Mutating a nanobody against a helical site on sigma-70

The target, RNA polymerase subunit sigma-70 from Sellimonas intestinalis: MDKKILEDYIDACEFIKETEAEIKKLEMKKRFVQDKVRGSNPDWPYEERSFSLGGSVETAADAFTLAREKRILEEQRKVASDLKLGVEEWMKEIPFRMQRIIRYKFFNRLSWEEVAMLMGQKCTAGSVRMEYQRFMEEN

The starting nanobody: QVQLVESGGGLVQVGGSLRLSCVVSGSITGVILDGWYRQAPGKRREMVADIFRDGETFYAGSVKGRFTISRDNAKKTSYLQMNNVKPEDTGVYYCRLLEYRSYWGQGTQVTVSS

Predicted structure:
């Protein structure tokens, strides 16, 4: 078992966040276009809400990109879940204290401040982060 | 180390056909998709086609109906079948493998001549 599996899991989670951000951006853009078309429609009823804004290609391209990104996100989550199982196996070989730090930080996605509070009175965000960093450098 | 090697590029006449291949070597586990991208001179690299692990495909509108992506898992190879090619299809074609991160080939030139 190799610490690389944890690093791979962390990276996978970061790529998921990037994909989620792109999806949110595209969804916000879609809502803005719909609201602008409705506000410009001289005879307002709901069935005319989907005016072509001079470029069905641009709108079709955004819908295509959104569907593709959602499909990628679905698969990224499956990959991250598989990596997490590998991390669980690797963690059986490391000190229990470090297992707690890693679970709080990377599985529960807590801030270093939150991890420090859970690890005890004499822990600070900086001290817990340094403890983790030293462990990963040595192992 | 994962490596991607494209082949099959070259000169093709308008309306003709060409088949690109991308062979993957190295240790691969959790592949999400194989993809093909292209870049024309002075333009951004654009997505052409993707094929997901379950076989679902996505095509750019400019190539839909003309290009077909496929994969042979036993050979670790993806293919882009380009039919009825147009001058606009000229460019460097890159294969992509998406695991949790992307791997890219070095590219193969496709030139469509009239």
């Amino acid at each position: 078992m190799d610490k690389k599996i944890l690093e791979d899991y962390i990276d996978a989670c970061e790529f998921i966040k990037e994909t989620e951000a792109e999806i949110k951006k595209l969804e916000m853009k879609k809502r803005f276009v719909q609201d602008k078309v409705r506000g410009s429609n001289p005879d307002w009823p709901y069935e005319e809400r989907s005016f072509s804004l001079g470029g069905s290609v641009e709108t079709a391209a955004d819908a295509f990109t959104l569907a593709r990104e959602k499909r990628i996100l679905e698969e990224q989550r499956k990959v991250a879940s598989d990596l997490k199982l590998g991390v669980e196996e690797w963690m059986k070989e490391i000190p229990f204290r470090m297992q707690r730090i890693i679970r709080y930080k990377f599985f529960n996605r807590l801030s270093w401040e939150e991890v420090a509070m859970l690890m005890g009175q004499k822990c600070t965000a900086g001290s817990v982060r340094m403890e983790y960093q030293r462990f990963m450098e040595e192992n | 180390q994962v490596q991607l090697v494209e082949s099959g590029g070259g000169l093709v006449q308008v309306g003709g056909s060409l088949r690109l291949s991308c062979v993957v070597s190295g240790s691969i586990t959790g592949v999400i998709l194989d993809g093909w991208y292209r870049q024309a001179p002075g333009k951004r690299r654009e997505m052409v086609a993707d094929i997901f692990r379950d076989g679902e495909t996505f095509y750019a509108g400019s190539v839909k109906g003309r290009f077909t992506i496929s994969r042979d898992n036993a050979k670790k190879t993806s293919y882009l079948q380009m039919n009825n090619v147009k001058p606009e299809d000229t460019g460097v074609y890159y294969c992509r493998l998406l695991e949790y991160r992307s791997y890219w080939g070095q590219g193969t030139q496709v030139t469509v001549s009239s």

The site lay on helices of the target. One part carried Phe64, Ala67, Arg68, Arg71 and Ile72, continuing through Glu75, Gln76 and Val79 to Asp82 and Leu83; the other carried Ile5, Asp8, Asp11, Ala12 and Phe15. Residues are numbered sequentially along each chain, not by an antibody scheme. Every structure and effect reported here came from computation, and none was measured. Each round was compared with the baseline, the best design up to that point.

Round 1. Y59V replaced a CDR2 tyrosine that only grazed the target's Phe64. Once this variant was adopted, the binder was predicted to hold the target more tightly, and it became the baseline. Val59 made the same marginal contact, so the interface offered no explanation. Valine favors β-strands and may have helped indirectly, beside the binder's Phe58.

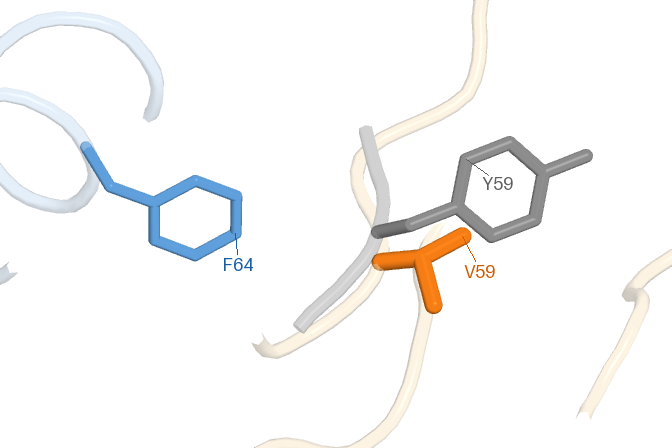
Y59V near the target's Phe64, with the old side chain gray, the new one orange and target residues blue. These views use one predicted model apiece and draw its polar contacts as dashes; the text goes by what most predictions agree on, which may be fewer bonds.

Round 2. L33A/D54S/Y100S shortened a leucine resting on the target's Ile72, an aspartate paired with Arg71, and a tyrosine that hydrogen-bonded to Asp8 and covered Asp11, Ala12 and Phe15. With these mutations, predicted engagement was preserved, and the baseline stayed. Ala33 lost contact, Ser54 hydrogen-bonded to Arg71, and Ser100 kept only Ala12, while the binder's Leu98 took over from Arg101 against Phe15. The original side chains appeared dispensable here, though losses and gains may have cancelled.

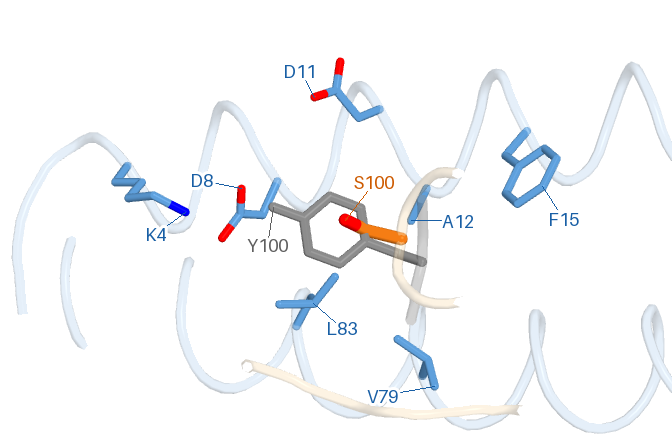
Y100S, with the target's Asp8, Asp11, Ala12 and Phe15.

Round 3. D50G/L98I/Y100R altered the aspartate bridging to the target's Arg68, a leucine against Ile72, and the tyrosine over Asp8. In short, binding was likely much worse. Ile98 kept its contact, and Arg100 paired with Asp8 but approached the like-charged Lys4. Gly50 touched nothing steadily, and the binder's Phe52 and Phe58 lost some packing. Leaving Arg68 without its counter-charge was a plausible cause, though not an isolated one.

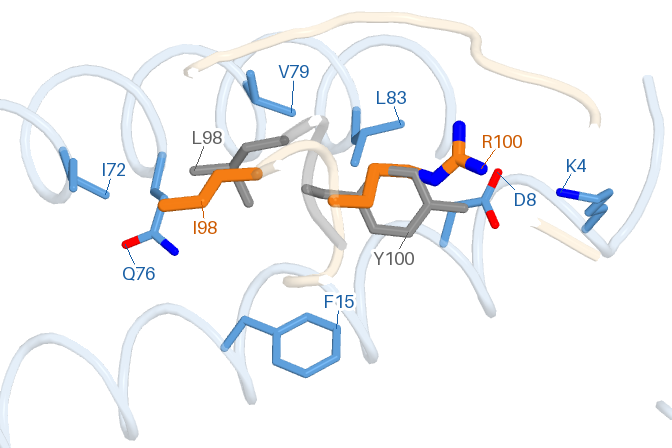
Y100R and L98I, with the target's Lys4, Asp8 and Ile72.

Round 4. L33S/E56P/R101H changed the leucine on the target's Ile72, a glutamate paired with Arg71, and an arginine that in the baseline lay against Phe15, near Lys4. With the variant in place, modelled binding was far looser. His101 still met Phe15, but Ser33 lost contact and Pro56 only brushed Arg71. The missing salt bridge may have mattered, as may proline's constraint on the CDR2 backbone.

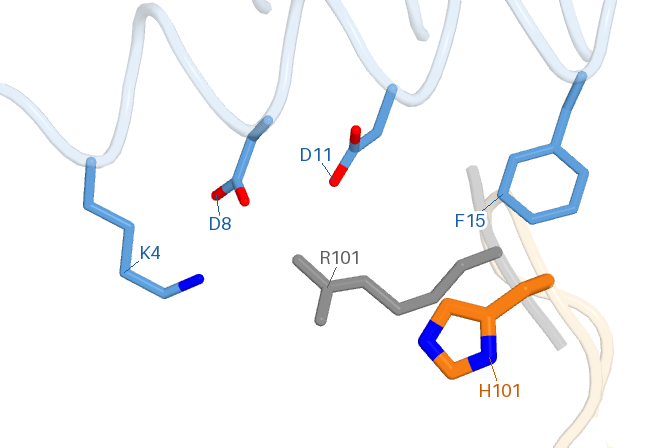
R101H, with the target's Lys4, Asp8, Asp11 and Phe15.

Round 5. I32N/F52E/R101W replaced an isoleucine lying across the target's Glu75, Gln76 and Val79, a phenylalanine against Arg71, Ile72 and Glu75, and the arginine on Phe15. When the binder took these on, its predicted engagement was severely impaired. It could not be placed with confidence, so no new contacts could be read. Polar groups at 32 and 52 probably suited the greasy surface around Ile72 and Val79 poorly.

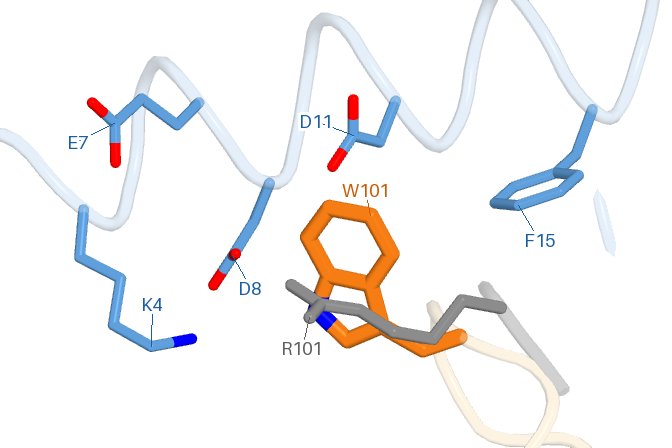
R101W laid onto the baseline pose, with the target's Lys4, Asp11 and Phe15.

Round 6. D50E/F52L/R101F lengthened the acid paired with the target's Arg68, removed the ring over Ile72, and changed the arginine on Phe15. The result was likely worse binding. Glu50 kept the salt bridge, but Leu52 reached only Arg71 and Phe101 made just glancing contacts. The pose shifted, with the binder's Arg53 now pairing with Asp82 and its Tyr100 losing the hydrogen bond to Asp8. Conserving charge and hydrophobicity was apparently insufficient when the shapes changed.

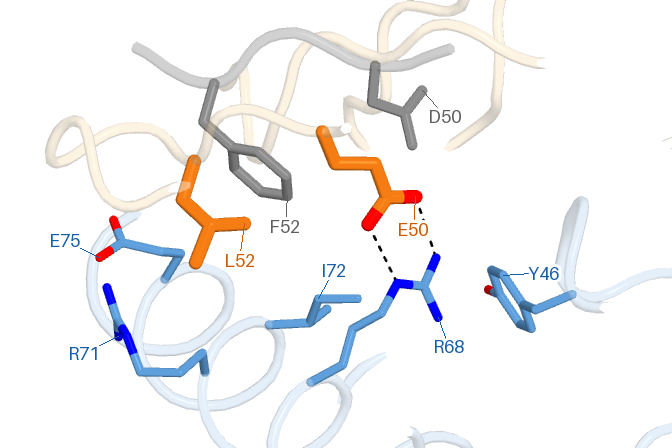
F52L and D50E, with the target's Arg68, Arg71, Ile72 and Glu75.

Round 7. G30Y/D54Q/Y100S changed a CDR1 glycine that skimmed the target's Val79, an aspartate paired with Arg71, and the tyrosine over Asp8. This variant was predicted to bind more tightly and became the baseline. Tyr30 spread over Val79, Asp82 and Leu83, Gln54 hydrogen-bonded to both Arg71 and Glu75, and Ser100 sat against Asp8 and Ala12. The binder's Arg101 also bridged to Asp11. New aromatic packing and a neutral amide between opposite charges could each have helped, but their shares were unresolved.

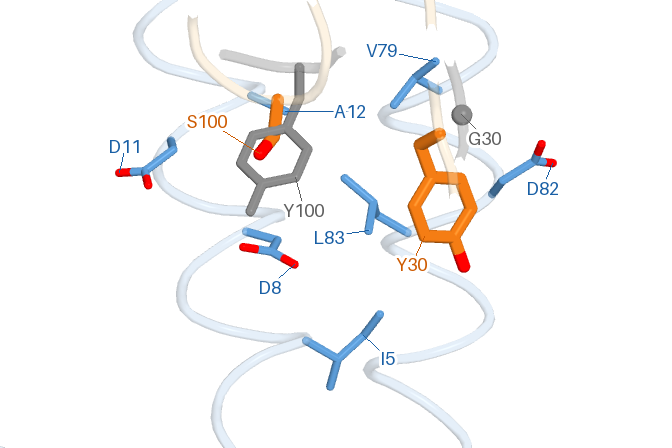
Y100S and G30Y, with the target's Asp8, Ala12, Val79, Asp82 and Leu83.

Round 8. I32N/R53Y/S100K altered the isoleucine across the target's Glu75, Gln76 and Val79, an arginine with no lasting contact, and the serine on Asp8 and Ala12. With this set, expected engagement was greatly impaired, and no reliable pose emerged. The shared mutation with round 5 cast suspicion on Asn32, an amide that would be costly to bury, although the long, charged Lys100 could also have contributed.

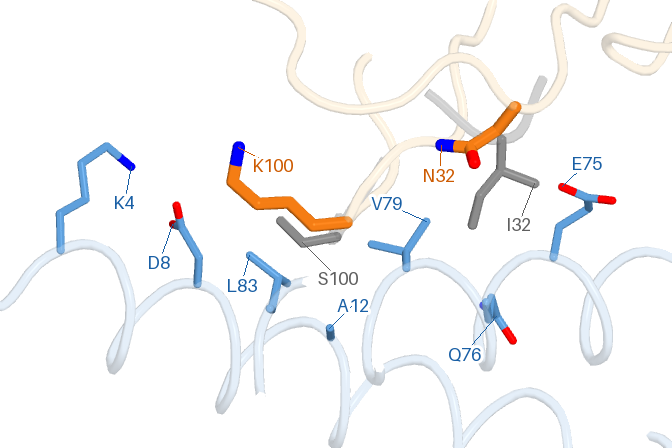
S100K and I32N, with the target's Asp8, Ala12, Glu75, Gln76 and Val79.

Round 9. I32H/D50Y/R96D changed the same isoleucine, the aspartate paired with the target's Arg68, and an arginine lying close to that same positive charge. In brief, binding was likely far worse, with the binder's placement uncertain. Asp96 might have relieved a repulsion, but any benefit was probably outweighed by losing the Asp50 salt bridge or putting a polar ring at 32.

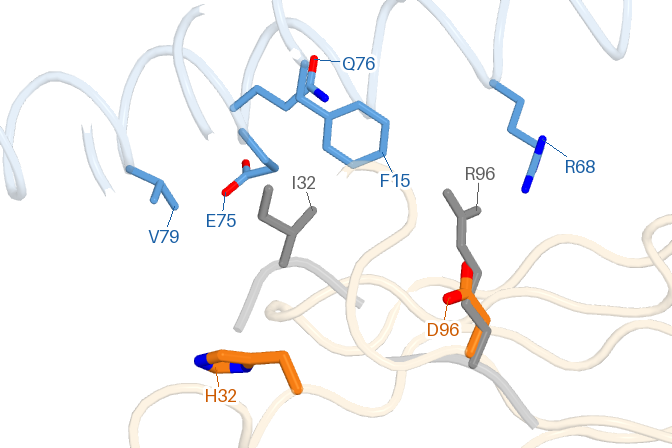
I32H and R96D laid onto the baseline pose, with the target's Arg68, Glu75, Gln76 and Val79.

Round 10. I32Q/D50R/F52Y replaced the isoleucine by the target's Val79, the aspartate at Arg68, and the phenylalanine over Ile72. Once these were adopted, predicted binding was much looser, again without a dependable pose. Arg50 would have set like charges face to face, while Gln32 and the Tyr52 hydroxyl added polarity at packed positions. Any of these could have been responsible.

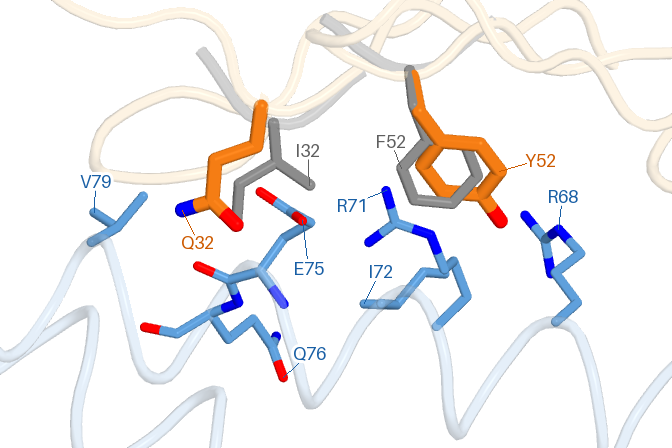
F52Y and I32Q laid onto the baseline pose, with the target's Arg71, Ile72, Glu75, Gln76 and Val79.

Round 11. I32V/E56D/E99K trimmed the isoleucine across the target's Glu75, Gln76 and Val79, shortened the glutamate paired with Arg71, and reversed a CDR3 charge that had no stable partner. Predicted engagement was enhanced, and this variant became the baseline. Val32 kept the same neighbors, Asp56 kept the salt bridge, and Lys99 remained clear of the target. The binder's Tyr30 exchanged Val79 for Ile5, and Gln54 let go of Glu75. Smaller side chains of the same chemistry may have allowed a closer fit.

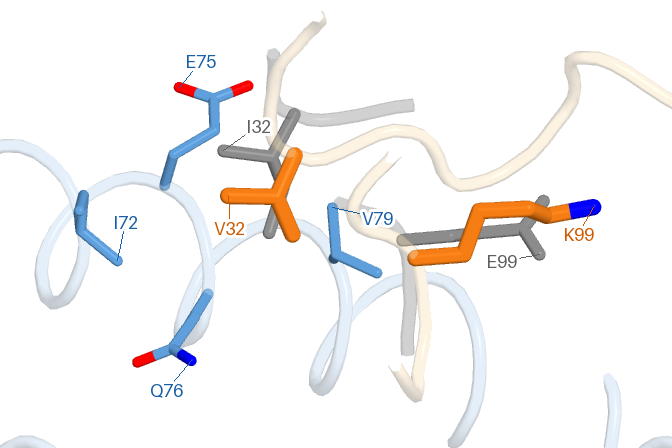
I32V and E99K, with the target's Ile72, Glu75, Gln76 and Val79.

Round 12. S100V alone replaced the serine against the target's Asp8 and Ala12. The verdict was likely no change in binding, and the serine was retained. Val100 additionally reached Asp11 and Phe15, yet the wider contact brought no evident benefit. As round 2 had suggested, covering more of this patch seemed to add little.

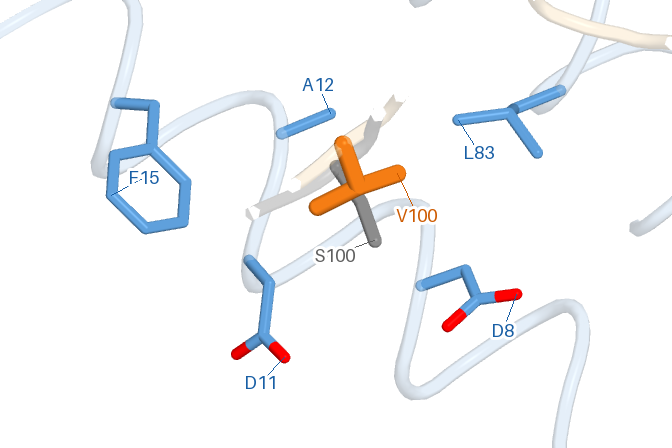
S100V, with the target's Asp8, Asp11, Ala12 and Phe15.

Round 13. Y30N/L33A/V59Y changed the tyrosine on the target's Ile5, Asp82 and Leu83, the leucine on Ile72, and the valine grazing Phe64. With this variant, the modelled binder held the target more loosely. Asn30 only skimmed the surface, Ala33 lost contact, and the binder's Phe52 lost Glu75. Reduced CDR1 packing was a reasonable explanation, but restoring Tyr59 also undid the favorable mutation of round 1.

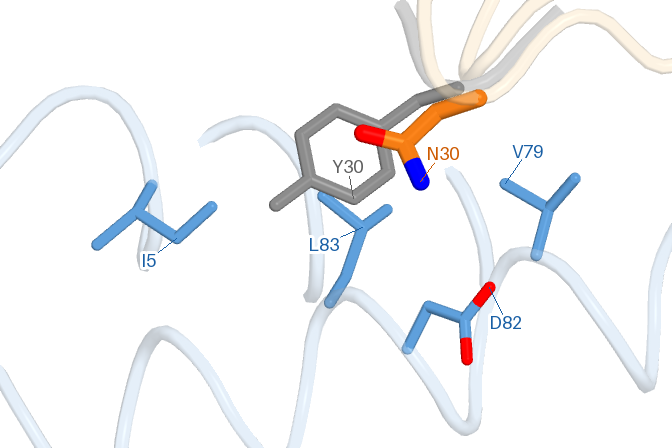
Y30N, with the target's Ile5, Val79, Asp82 and Leu83.

Round 14. V32I alone restored the original residue in place of the valine across the target's Glu75, Gln76 and Val79. When the binder took it on, predicted engagement was impaired. Ile32 touched the same residues and the binder's Tyr30 regained Val79, so lost contacts did not account for the result. The reversal isolated a preference for valine, perhaps because isoleucine's extra carbon crowded the helix.

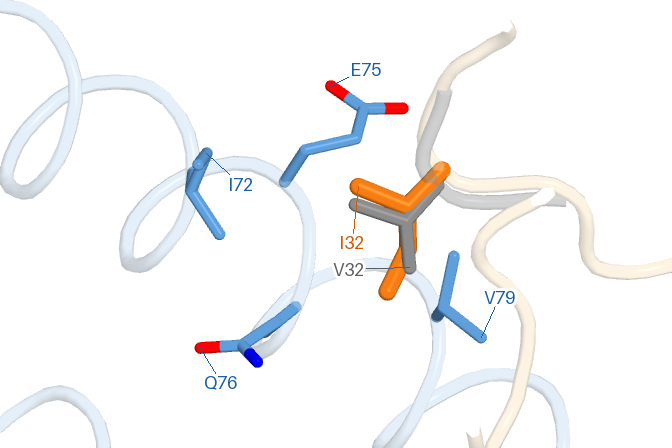
V32I, with the target's Ile72, Glu75, Gln76 and Val79.

Round 15. F52L/F58E/S100G replaced the ring over the target's Ile72, the ring spanning Phe64, Ala67, Arg68 and Arg71, and the serine on Asp8 and Ala12. In sum, binding was likely far worse. Leu52 and Glu58 met only Arg71, and Gly100 merely brushed Phe15. New salt bridges, from Glu58 to Arg71 and from the binder's Arg53 to Asp82, apparently could not make up for the lost packing.

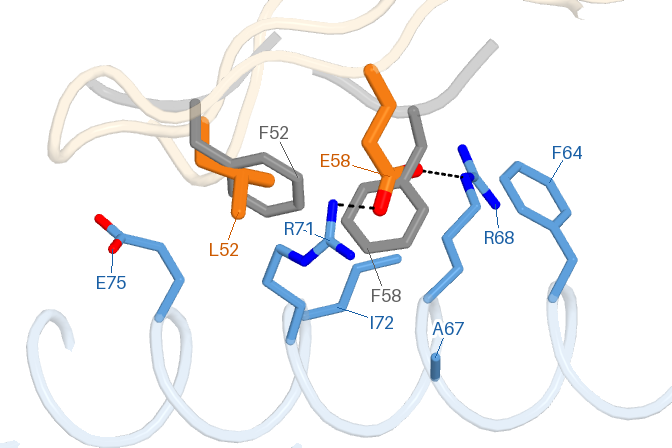
F58E and F52L, with the target's Phe64, Ala67, Arg68, Arg71 and Ile72.

Round 16. F52V/F58G/V59I removed the same two rings from the target's Phe64 to Glu75 stretch and enlarged the valine beside Phe64. Once these were adopted, computed binding was far looser. Val52 touched only Glu75, Gly58 made no sustained contact, and Ile59 remained marginal. Since no charge was introduced, the loss pointed to the missing aromatic surface, which had covered nonpolar residues and the arginines' aliphatic stems.

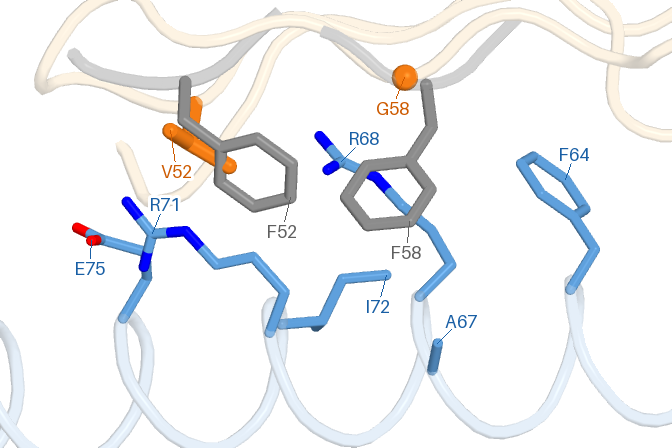
F52V and F58G, with the target's Phe64, Ala67, Arg68, Arg71, Ile72 and Glu75.

Round 17. F58E/S100R/S102T changed the ring spanning the target's Phe64 to Arg71, the serine on Asp8 and Ala12, and a serine grazing Phe15. Expected engagement was strongly impaired. Glu58 only skirted Arg68 and Arg71, and Thr102 stayed peripheral. Arg100 bridged to Asp8 and Asp11 but lay near Lys4. With Phe52 intact, the result implicated the loss of Phe58, although a penalty from Arg100 could not be excluded.

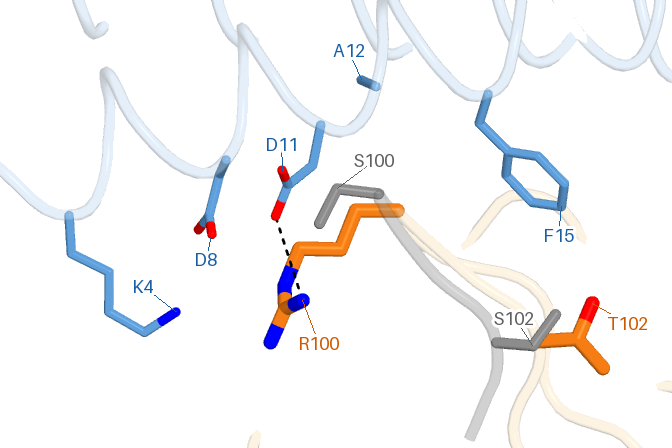
S100R and S102T, with the target's Lys4, Asp8, Asp11 and Phe15.

The best design overall was that of round 11, carrying G30Y/I32V/D54Q/E56D/Y59V/E99K/Y100S. It was predicted to bind far better than the starting nanobody, with a confidently modelled interface.

Its sequence: QVQLVESGGGLVQVGGSLRLSCVVSGSITYVVLDGWYRQAPGKRREMVADIFRQGDTFVAGSVKGRFTISRDNAKKTSYLQMNNVKPEDTGVYYCRLLKSRSYWGQGTQVTVSS

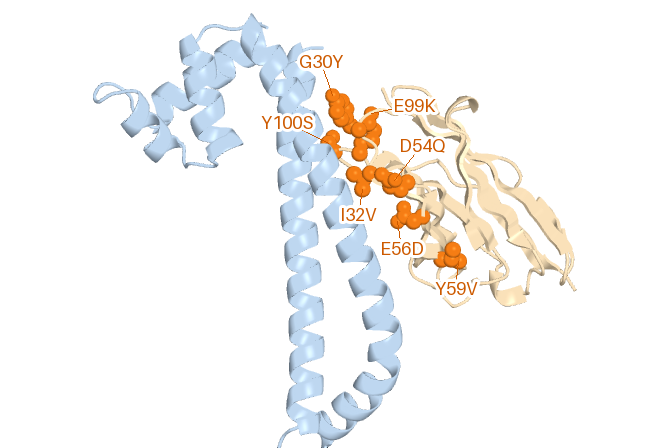
The final complex, with the target pale blue, the binder pale orange and the mutated side chains as orange spheres.

The predictions favored a binder that laid Phe52 and Phe58 along the target's helix from Phe64 to Glu75 and met its arginines with acids, Asp50 for Arg68 and Asp56 for Arg71. The framework's Tyr37 and Met47 also engaged Arg68, and Leu33 rested on Ile72. Further along, they favored a small hydrophobic residue at 32, valine over isoleucine, and the best design placed Tyr30 across the target's Ile5, Asp82 and Leu83. Valine was preferred to tyrosine at 59 for reasons the contacts did not reveal, while serine and valine served about equally at 100.

The predictions argued against polar residues at 32, against replacing either phenylalanine or Asp50, and against long basic residues at 100, though these mutations were only ever tested in combination. Above all, they disfavored giving up close packing in exchange for additional salt bridges.